# Redesigning a minibinder against a fish interferon

The target was an interferon from Euacanthomorphacea, a group of spiny-rayed fishes, and the binder was a 92-residue miniprotein. All structures and binding effects described here were computed, not measured.

Target sequence: MLNRIFFALLFVSLYSSGSSLNCRWMQDKFKEHNEQMLDLLDTMANNSTNATEDSEGENTVAFPHKLYSHASSASATDKLAFVVQILEETAALFEEDHSAAPWEDSTVDAFLIVLNRQADELSSCIGSHKKKNTKLHMYFKRLSGHILKKMGHSAEAWEMIRTEIEFHVMRAHQLASSPRTAN

Starting design: QKREERRKIMEEKMKKILQKAEELLKKGNYDEKALKKLLNKEFNKLREELDEEDDDDEDDDELLKEYEEFEKEFDELKDQAEELRKKYKKKQ

Folding the sequences together gives this model.
Amino acid sequence: MLNRIFFALLFVSLYSSGSSLNCRWMQDKFKEHNEQMLDLLDTMANNSTNATEDSEGENTVAFPHKLYSHASSASATDKLAFVVQILEETAALFEEDHSAAPWEDSTVDAFLIVLNRQADELSSCIGSHKKKNTKLHMYFKRLSGHILKKMGHSAEAWEMIRTEIEFHVMRAHQLASSPRTAN
Amino acid sequence: QKREERRKIMEEKMKKILQKAEELLKKGNYDEKALKKLLNKEFNKLREELDEEDDDDEDDDELLKEYEEFEKEFDELKDQAEELRKKYKKKQ
Repeated sequence: MLNRIFFALLFVSLYSSGSSLNCRWMQDKFKEHNEQMLDLLDTMANNSTNATEDSEGENTVAFPHKLYSHASSASATDKLAFVVQILEETAALFEEDHSAAPWEDSTVDAFLIVLNRQADELSSCIGSHKKKNTKLHMYFKRLSGHILKKMGHSAEAWEMIRTEIEFHVMRAHQLASSPRTAN
Repeated sequence: QKREERRKIMEEKMKKILQKAEELLKKGNYDEKALKKLLNKEFNKLREELDEEDDDDEDDDELLKEYEEFEKEFDELKDQAEELRKKYKKKQ
């Protein structure tokens, strides 16, 4: 009789942990998706060996370190919302013409599938709490305007975008892996 | 009020950037790449300062419009600096 009460309490404890595991399981799946995205971005770079590289490219759009710093001190929900926006803005950027890039279509498609899946899964975890960061949106507008449009959506422009997005994927993983400490 | 103060600060800083561009030209450096590099570095400093501002209580559509206006003004300043570069190069 007492052992049944003990096992019932243990079972309830496991169910409670299982409930919190839905978001924790998503964090583990986020790591897997992040690794997949990095591998796909690296595969895209290997196809650039036949492109004429211009090593004189200027860094006209600075990486938004301050926006990440602000996000790193935010709540877990706000951190994930920032990551979701990074992924969604990246997807929107790749709607621009990338036919000049020396990338296999299947590789780009796979990257965008993983990226959009991760954005959707993270959005589901945080619910409808999705506040648009205007400064982050302006940064992506600068990537579009000062790199892609200014350089005619060239292979060089897209390589600069690929490299920038690679850094965002790494930084977003760091931000999402910074779990809030306890309830 | 906050938008007016931000506007005033940004205008003053853009004037100082043009002064730095003119100082480069007065030293005899008429290289177009050097001028563009200076301007891009200074504009990125301004963008980073805007990123630091607390504007969570501002309307997103109005804020977006204001930041787009700043980007247009940065482009205009580039044109002004290039015109100065041409004048200094021609006078040598």

The starting design met the target with its second and third helices and the acidic loop between them. Helix 2 lay against the target's Ala62, Lys66, Leu67 and Arg142. Around the start of the loop, the binder's backbone hydrogen-bonded to target Lys135, which also formed a salt bridge with binder Asp55. Helix 3 ran along the target's Thr134, His137, Met138, Lys141 and Arg142.

Each step mutated the binder and was compared with the baseline, the best design up to that point.

## Step 1: Asp51 to Leu

Asp51, late in helix 2, rested on target Leu67 and hydrogen-bonded through its backbone to target Lys135. Leucine was predicted to weaken binding greatly, and no reliable pose emerged. Despite the hydrophobic neighbor, this spot probably suits a small acid, given the lysines nearby.

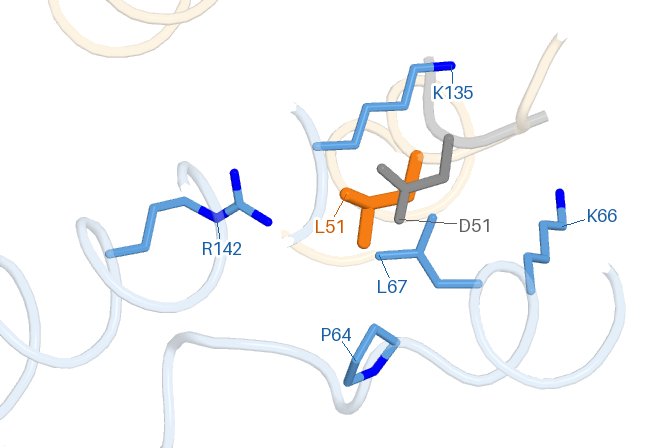
Asp51 to Leu near target Lys66, Leu67 and Lys135, with the old side chain in gray, the new one in orange and target residues in blue. Only one of the repeated predictions is pictured each time, with dashes for its possible hydrogen bonds; the description keeps to bonds found in a majority of the models.

## Step 2: Lys33 to Tyr

Lys33, in helix 2, had no consistent contact with the target. The predicted effect of tyrosine was negative. The ring only grazed target Glu58, while binder Leu64 lost its packing on target His137. Removing a positive charge near an acidic target loop may have contributed.

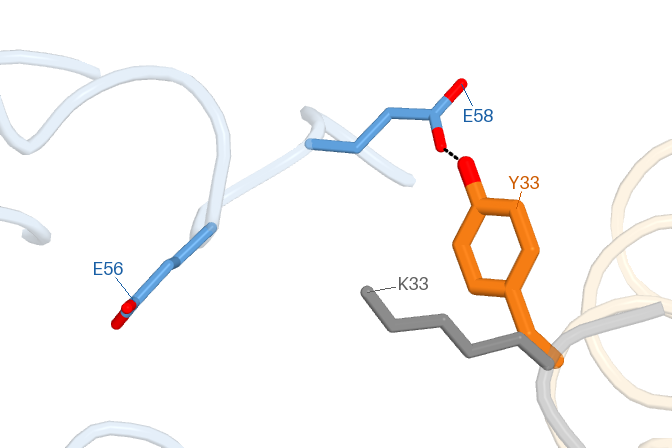
Lys33 to Tyr, shown with target Glu56 and Glu58.

## Step 3: Glu71 to Phe

In helix 3, Glu71 lay against target Arg142 and formed a salt bridge with it. Phenylalanine was predicted to destabilize the complex severely, leaving the binder's placement uncertain. An aromatic ring can stack on arginine, but here it apparently could not replace the carboxylate.

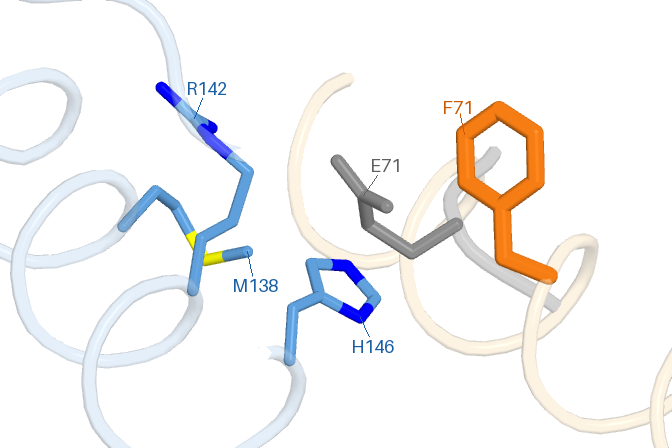
Glu71 to Phe, overlaid on the earlier pose, with target Met138, Arg142 and His146.

## Step 4: Phe43 to Arg

Phe43 sat in helix 2 without a steady target partner. Arginine was predicted to strengthen binding, and this variant became the baseline.

Arg43 itself only brushed target His146, and binder Leu64 lost contact with target His137. However, binder Asn44 gained hydrogen bonds to the target backbone at Asn59 and Ala62, as did binder Arg47 at Thr60. The benefit may have been indirect, with helix 2 settling more closely against that loop.

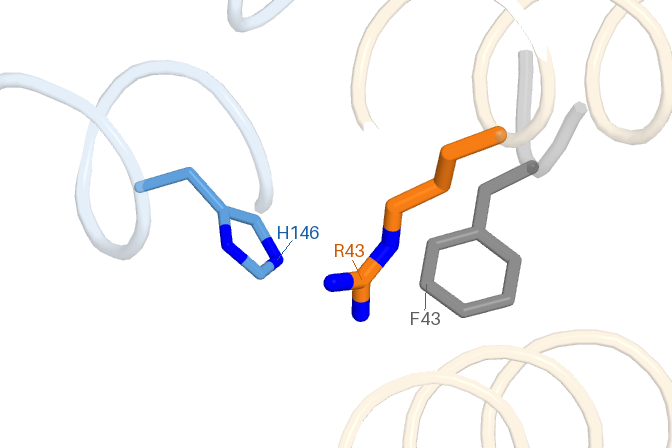
Phe43 to Arg beside target His146.

## Step 5: Glu71 to Phe

This mutation was now made with Arg43 in place, again removing the glutamate that paired with target Arg142. The predicted effect was strongly negative, with no dependable binding arrangement. The new contacts along helix 2 evidently could not compensate.

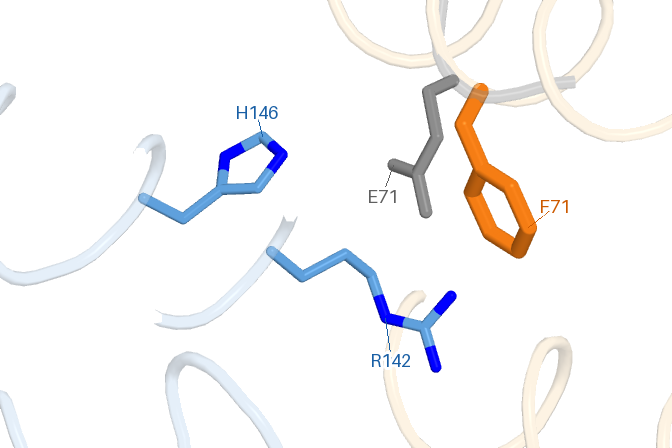
Glu71 to Phe, superposed on the earlier pose, with target Arg142 and His146.

## Step 6: Leu50 to Pro

Leu50, in helix 2, used its backbone to hydrogen-bond to target Lys135. Proline was predicted to weaken binding sharply. The binder shifted, and Pro50 met target His70 instead. Binder Asn44 lost its hold on target Ala62, and binder Arg47 its bond to target Thr60. Proline lacks the amide hydrogen that a helix needs, so it probably distorted this segment.

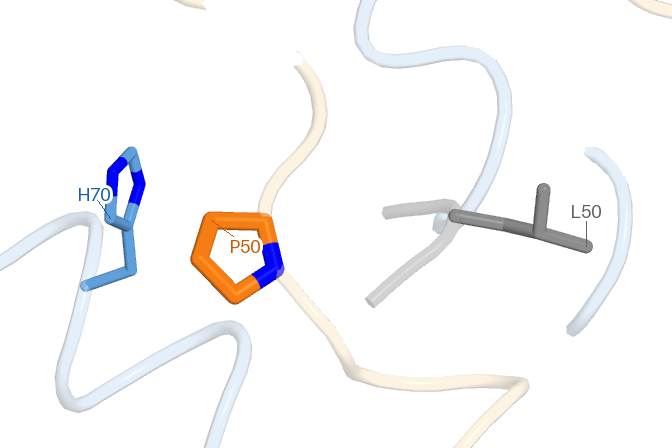
Leu50 to Pro near target His70, with the old binder laid onto the new pose.

## Step 7: Glu52 to Arg

At the end of helix 2, Glu52 leaned on target Lys66 and formed a salt bridge with it. Arginine was predicted to destabilize the complex greatly, and the binder could not be placed with confidence. Reversing the charge likely turned attraction to the lysine into repulsion.

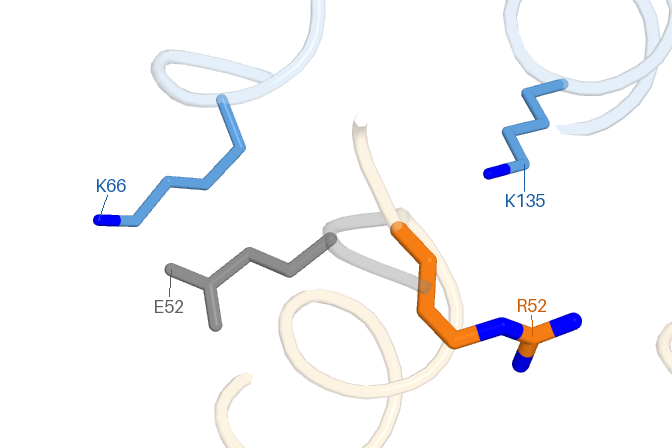
Glu52 to Arg, overlaid on the earlier pose, with target Lys66 and Lys135.

## Step 8: Glu53 to Asn

The loop residue Glu53 made a backbone hydrogen bond to target Lys135. With asparagine, the predicted effect was negative. The backbone bond survived, but binder Asp55 lost its salt bridge to the same lysine. A less acidic loop may have held Lys135 less well.

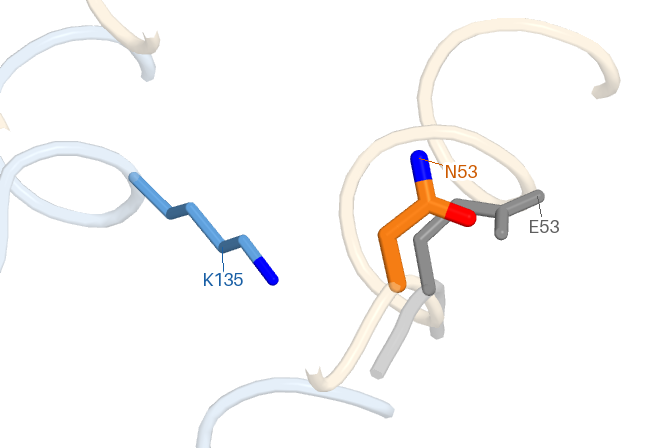
Glu53 to Asn next to target Lys135.

## Step 9: Asn40 to Tyr

Asn40, in helix 2, lightly touched the target's loop at Asn59 and Thr60. Tyrosine was predicted to weaken binding by a large margin and gave no trustworthy pose. The ring may have been too bulky for the space beside the loop.

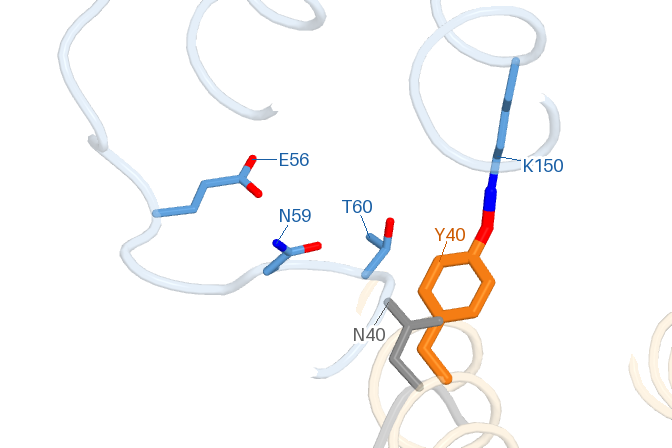
Asn40 to Tyr among target Glu56, Asn59, Thr60 and Lys150.

## Step 10: Asp60 to Glu and Lys78 to Leu

Both positions lay in helix 3, where Asp60 hydrogen-bonded to target Thr134 and Lys78 sat near the like-charged target Lys150. Together, the mutations were predicted to leave binding essentially unchanged, and neither was kept.

Glu60 formed a salt bridge with target Lys132 and rested on Thr134 without the hydrogen bond, while Leu78 found no lasting partner. The effects may have been small or may have cancelled.

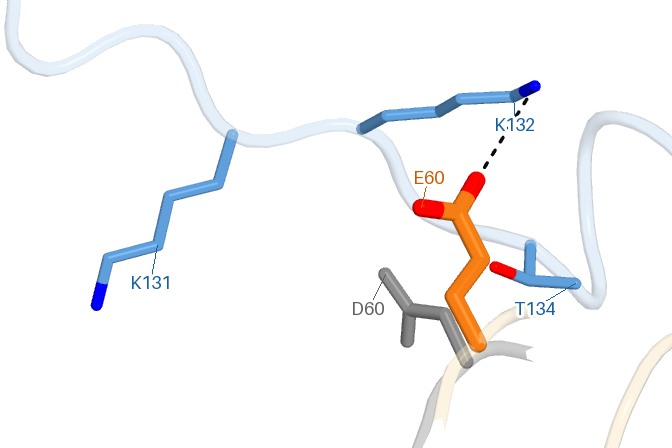
Asp60 to Glu, with target Lys131, Lys132 and Thr134.

## Step 11: Glu48 to Leu and Lys78 to Tyr

Glu48, in helix 2, lay against target Lys66, and Lys78 was still close to target Lys150. The pair of mutations was predicted to destabilize the complex severely, and no clear pose was found. Losing an acid beside Lys66 was a plausible cause, but the tyrosine could also have been responsible.

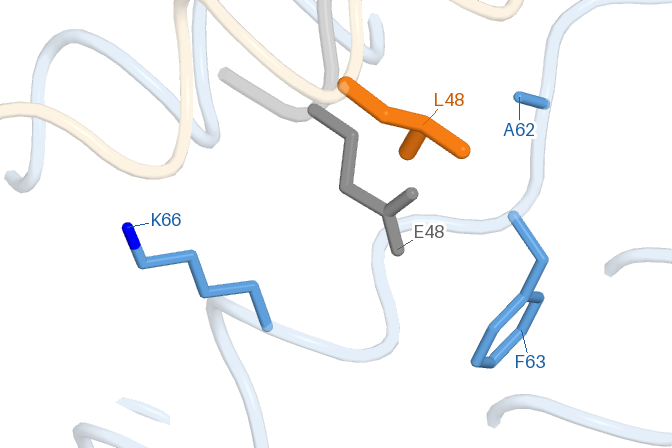
Glu48 to Leu near target Ala62, Phe63 and Lys66.

## Step 12: Glu48 to Trp

Here the residue beside target Lys66 was changed on its own. The predicted effect was strongly negative, and the binder's position was unresolved. Leucine and tryptophan both replace a charge with a hydrophobic group, which suggested that this basic patch favors an acidic neighbor.

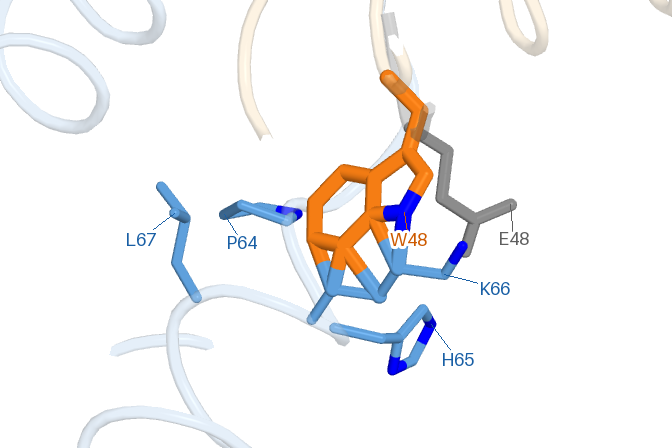
Glu48 to Trp, shown with target Pro64, His65, Lys66 and Leu67.

## Step 13: Glu52 to Asp

This mutation shortened the side chain that formed the salt bridge with target Lys66. It was predicted to stabilize the complex and was carried into the baseline. Asp52 retained both the packing and the salt bridge, and added a hydrogen bond to target His70. Taken with the arginine result, this suggested a site that needs negative charge and is better fitted by the shorter acid.

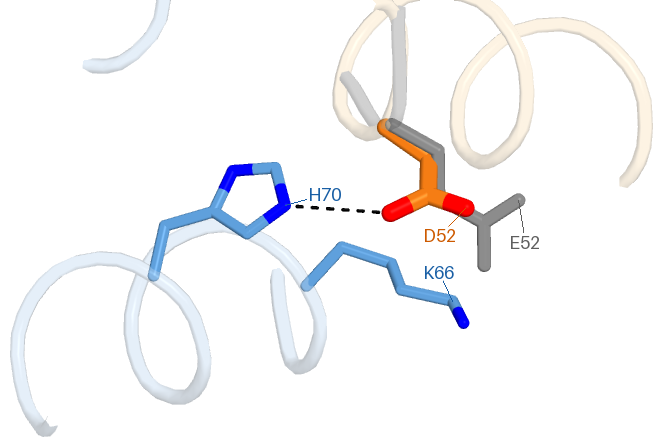
Glu52 to Asp with target Lys66 and His70.

## Step 14: Lys37 to Val

Lys37, in helix 2, made no persistent target contact. The predicted effect of valine was neutral, so the baseline kept its lysine. Val37 did not engage the target either, which probably explained the indifference.

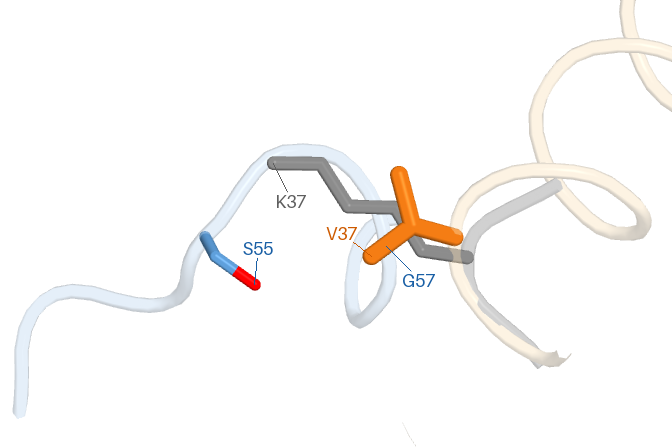
Lys37 to Val, shown with target Ser55 and Gly57.

## Step 15: Leu50 to Met

Leu50 still contacted the target through its backbone bond to Lys135. Methionine was predicted to strengthen binding and joined the baseline. Met50 made the same bond and nothing new, so the contacts did not explain the gain. Unlike proline, methionine is well suited to a helix.

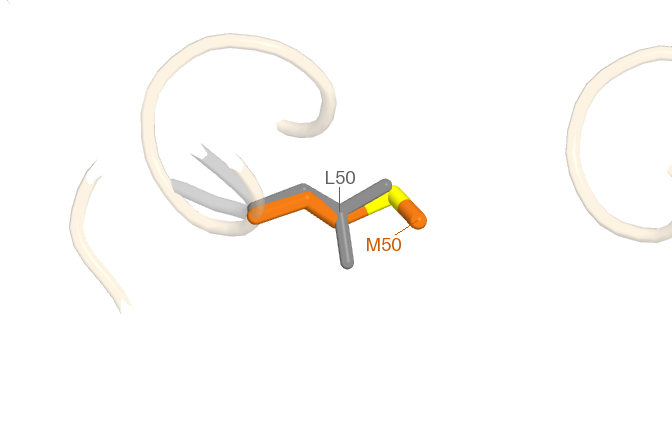
Leu50 to Met in the binder, with no target residue close enough to be drawn.

## Step 16: Lys37 to Val and Arg47 to Val

In helix 2, Lys37 now skimmed target Glu58. Arg47 hydrogen-bonded to the backbone of target Thr60 and pressed against target Arg142, a like charge. The combined predicted effect was positive, and both valines entered the baseline.

Val47 kept the packing on Arg142, and Val37 settled onto target Gly57 and Glu58. Arg47's hydrogen bond disappeared, as did that from binder Asn44 to target Asn59. In exchange, binder Asn40 packed on Glu58 and bonded to the backbone of Gly57 and Thr60.

Relief of charge repulsion may have let helix 2 sit closer. Val37 alone had been neutral on an earlier baseline, but Val47 was never tested alone, so the gain could have required both.

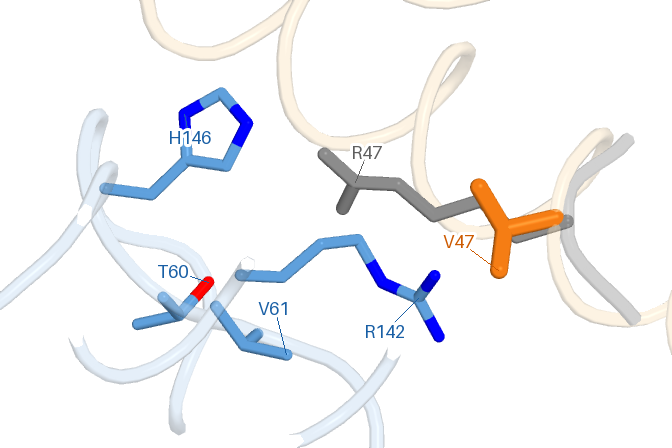
Arg47 to Val among target Thr60, Val61, Arg142 and His146.

## Step 17: Glu71 to Tyr

In this baseline, Glu71 hydrogen-bonded to target His146. Tyrosine was predicted to weaken binding greatly. Tyr71 hydrogen-bonded to target Arg142 and packed against it and His146, but binder Val37 came off the target's loop and binder Asn40 lost its backbone partner at Thr60. As with phenylalanine, a bulky, uncharged ring seemed a poor substitute for the acid, even when it made contacts of its own.

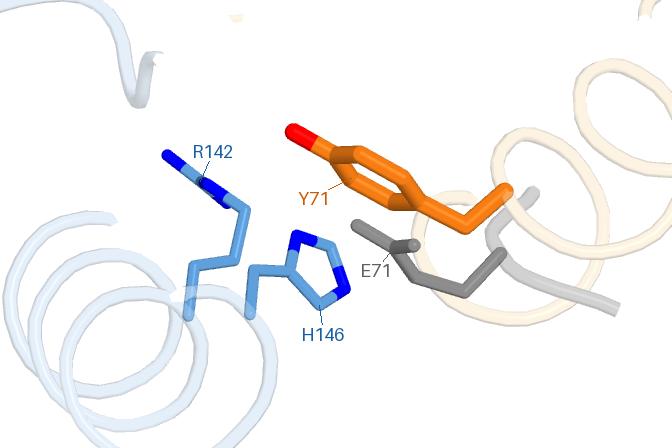
Glu71 to Tyr beside target Arg142 and His146.

## Step 18: Leu63 to Pro and Tyr67 to Ile

Along helix 3, Leu63 covered target Thr134 and Lys135, and Tyr67 covered target Lys135 and Met138. These mutations together were predicted to destabilize the complex greatly.

Pro63 scarcely reached Thr134, and Ile67 kept only Met138, although binder Val37 gained contact with target Glu56. Lost packing around Lys135 and a proline within the helix were both plausible causes, and their shares could not be separated.

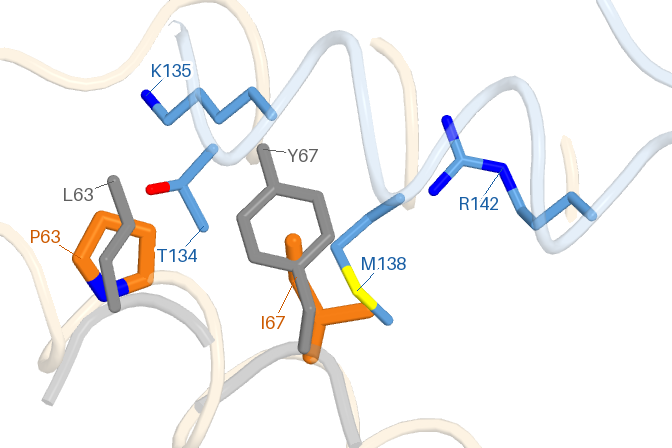
Leu63 to Pro and Tyr67 to Ile, with target Thr134, Lys135, Met138 and Arg142.

## The final design

The best design came from step 16 and carried Lys37 to Val, Phe43 to Arg, Arg47 to Val, Leu50 to Met and Glu52 to Asp, all in helix 2. It was predicted to bind far more strongly than the starting design, with a confidently modelled interface.

Final sequence: QKREERRKIMEEKMKKILQKAEELLKKGNYDEKALKVLLNKERNKLVEEMDDEDDDDEDDDELLKEYEEFEKEFDELKDQAEELRKKYKKKQ

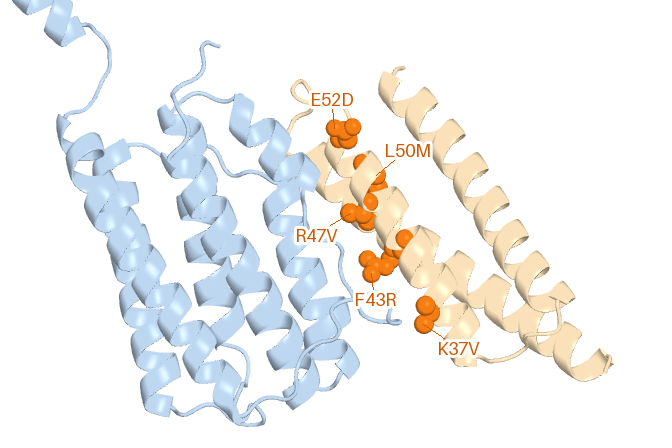
The whole final complex, with the target in pale blue, the binder in pale orange and side chains that differ from the start as orange spheres.

## What this target wants from a binder

The predictions favor acids facing the target's basic surface. These include binder Asp52 at target Lys66 and His70, Asp55 at Lys135, and Glu71 near Arg142 and His146. Binder Glu48, Asp51 and Glu53 also appear worth keeping, although Glu48 had no steady contact in the final model.

Target Lys135 is a hub, held by the backbone of binder Met50, Asp51 and Glu53 and flanked by binder Leu63 and Tyr67. The models favor an intact helix at position 50, preferably with methionine, and substantial hydrophobic side chains at 63, 64 and 67 over the target's Thr134 to Met138 stretch.

Along the target loop from Gly57 to Ala62, the predictions favor compact amides at binder positions 40 and 44 that can bond to the exposed backbone. They also favor valines at 37 and 47 as a pair, and arginine at 43, which ultimately hydrogen-bonded to target Thr60 and His146 despite lying near Arg142.

The predictions disfavor proline in the contacting helices, positive charge opposite target Lys66, an aromatic ring at binder position 33 or 40, and hydrophobic or aromatic replacements for the acids at 48, 51 and 71.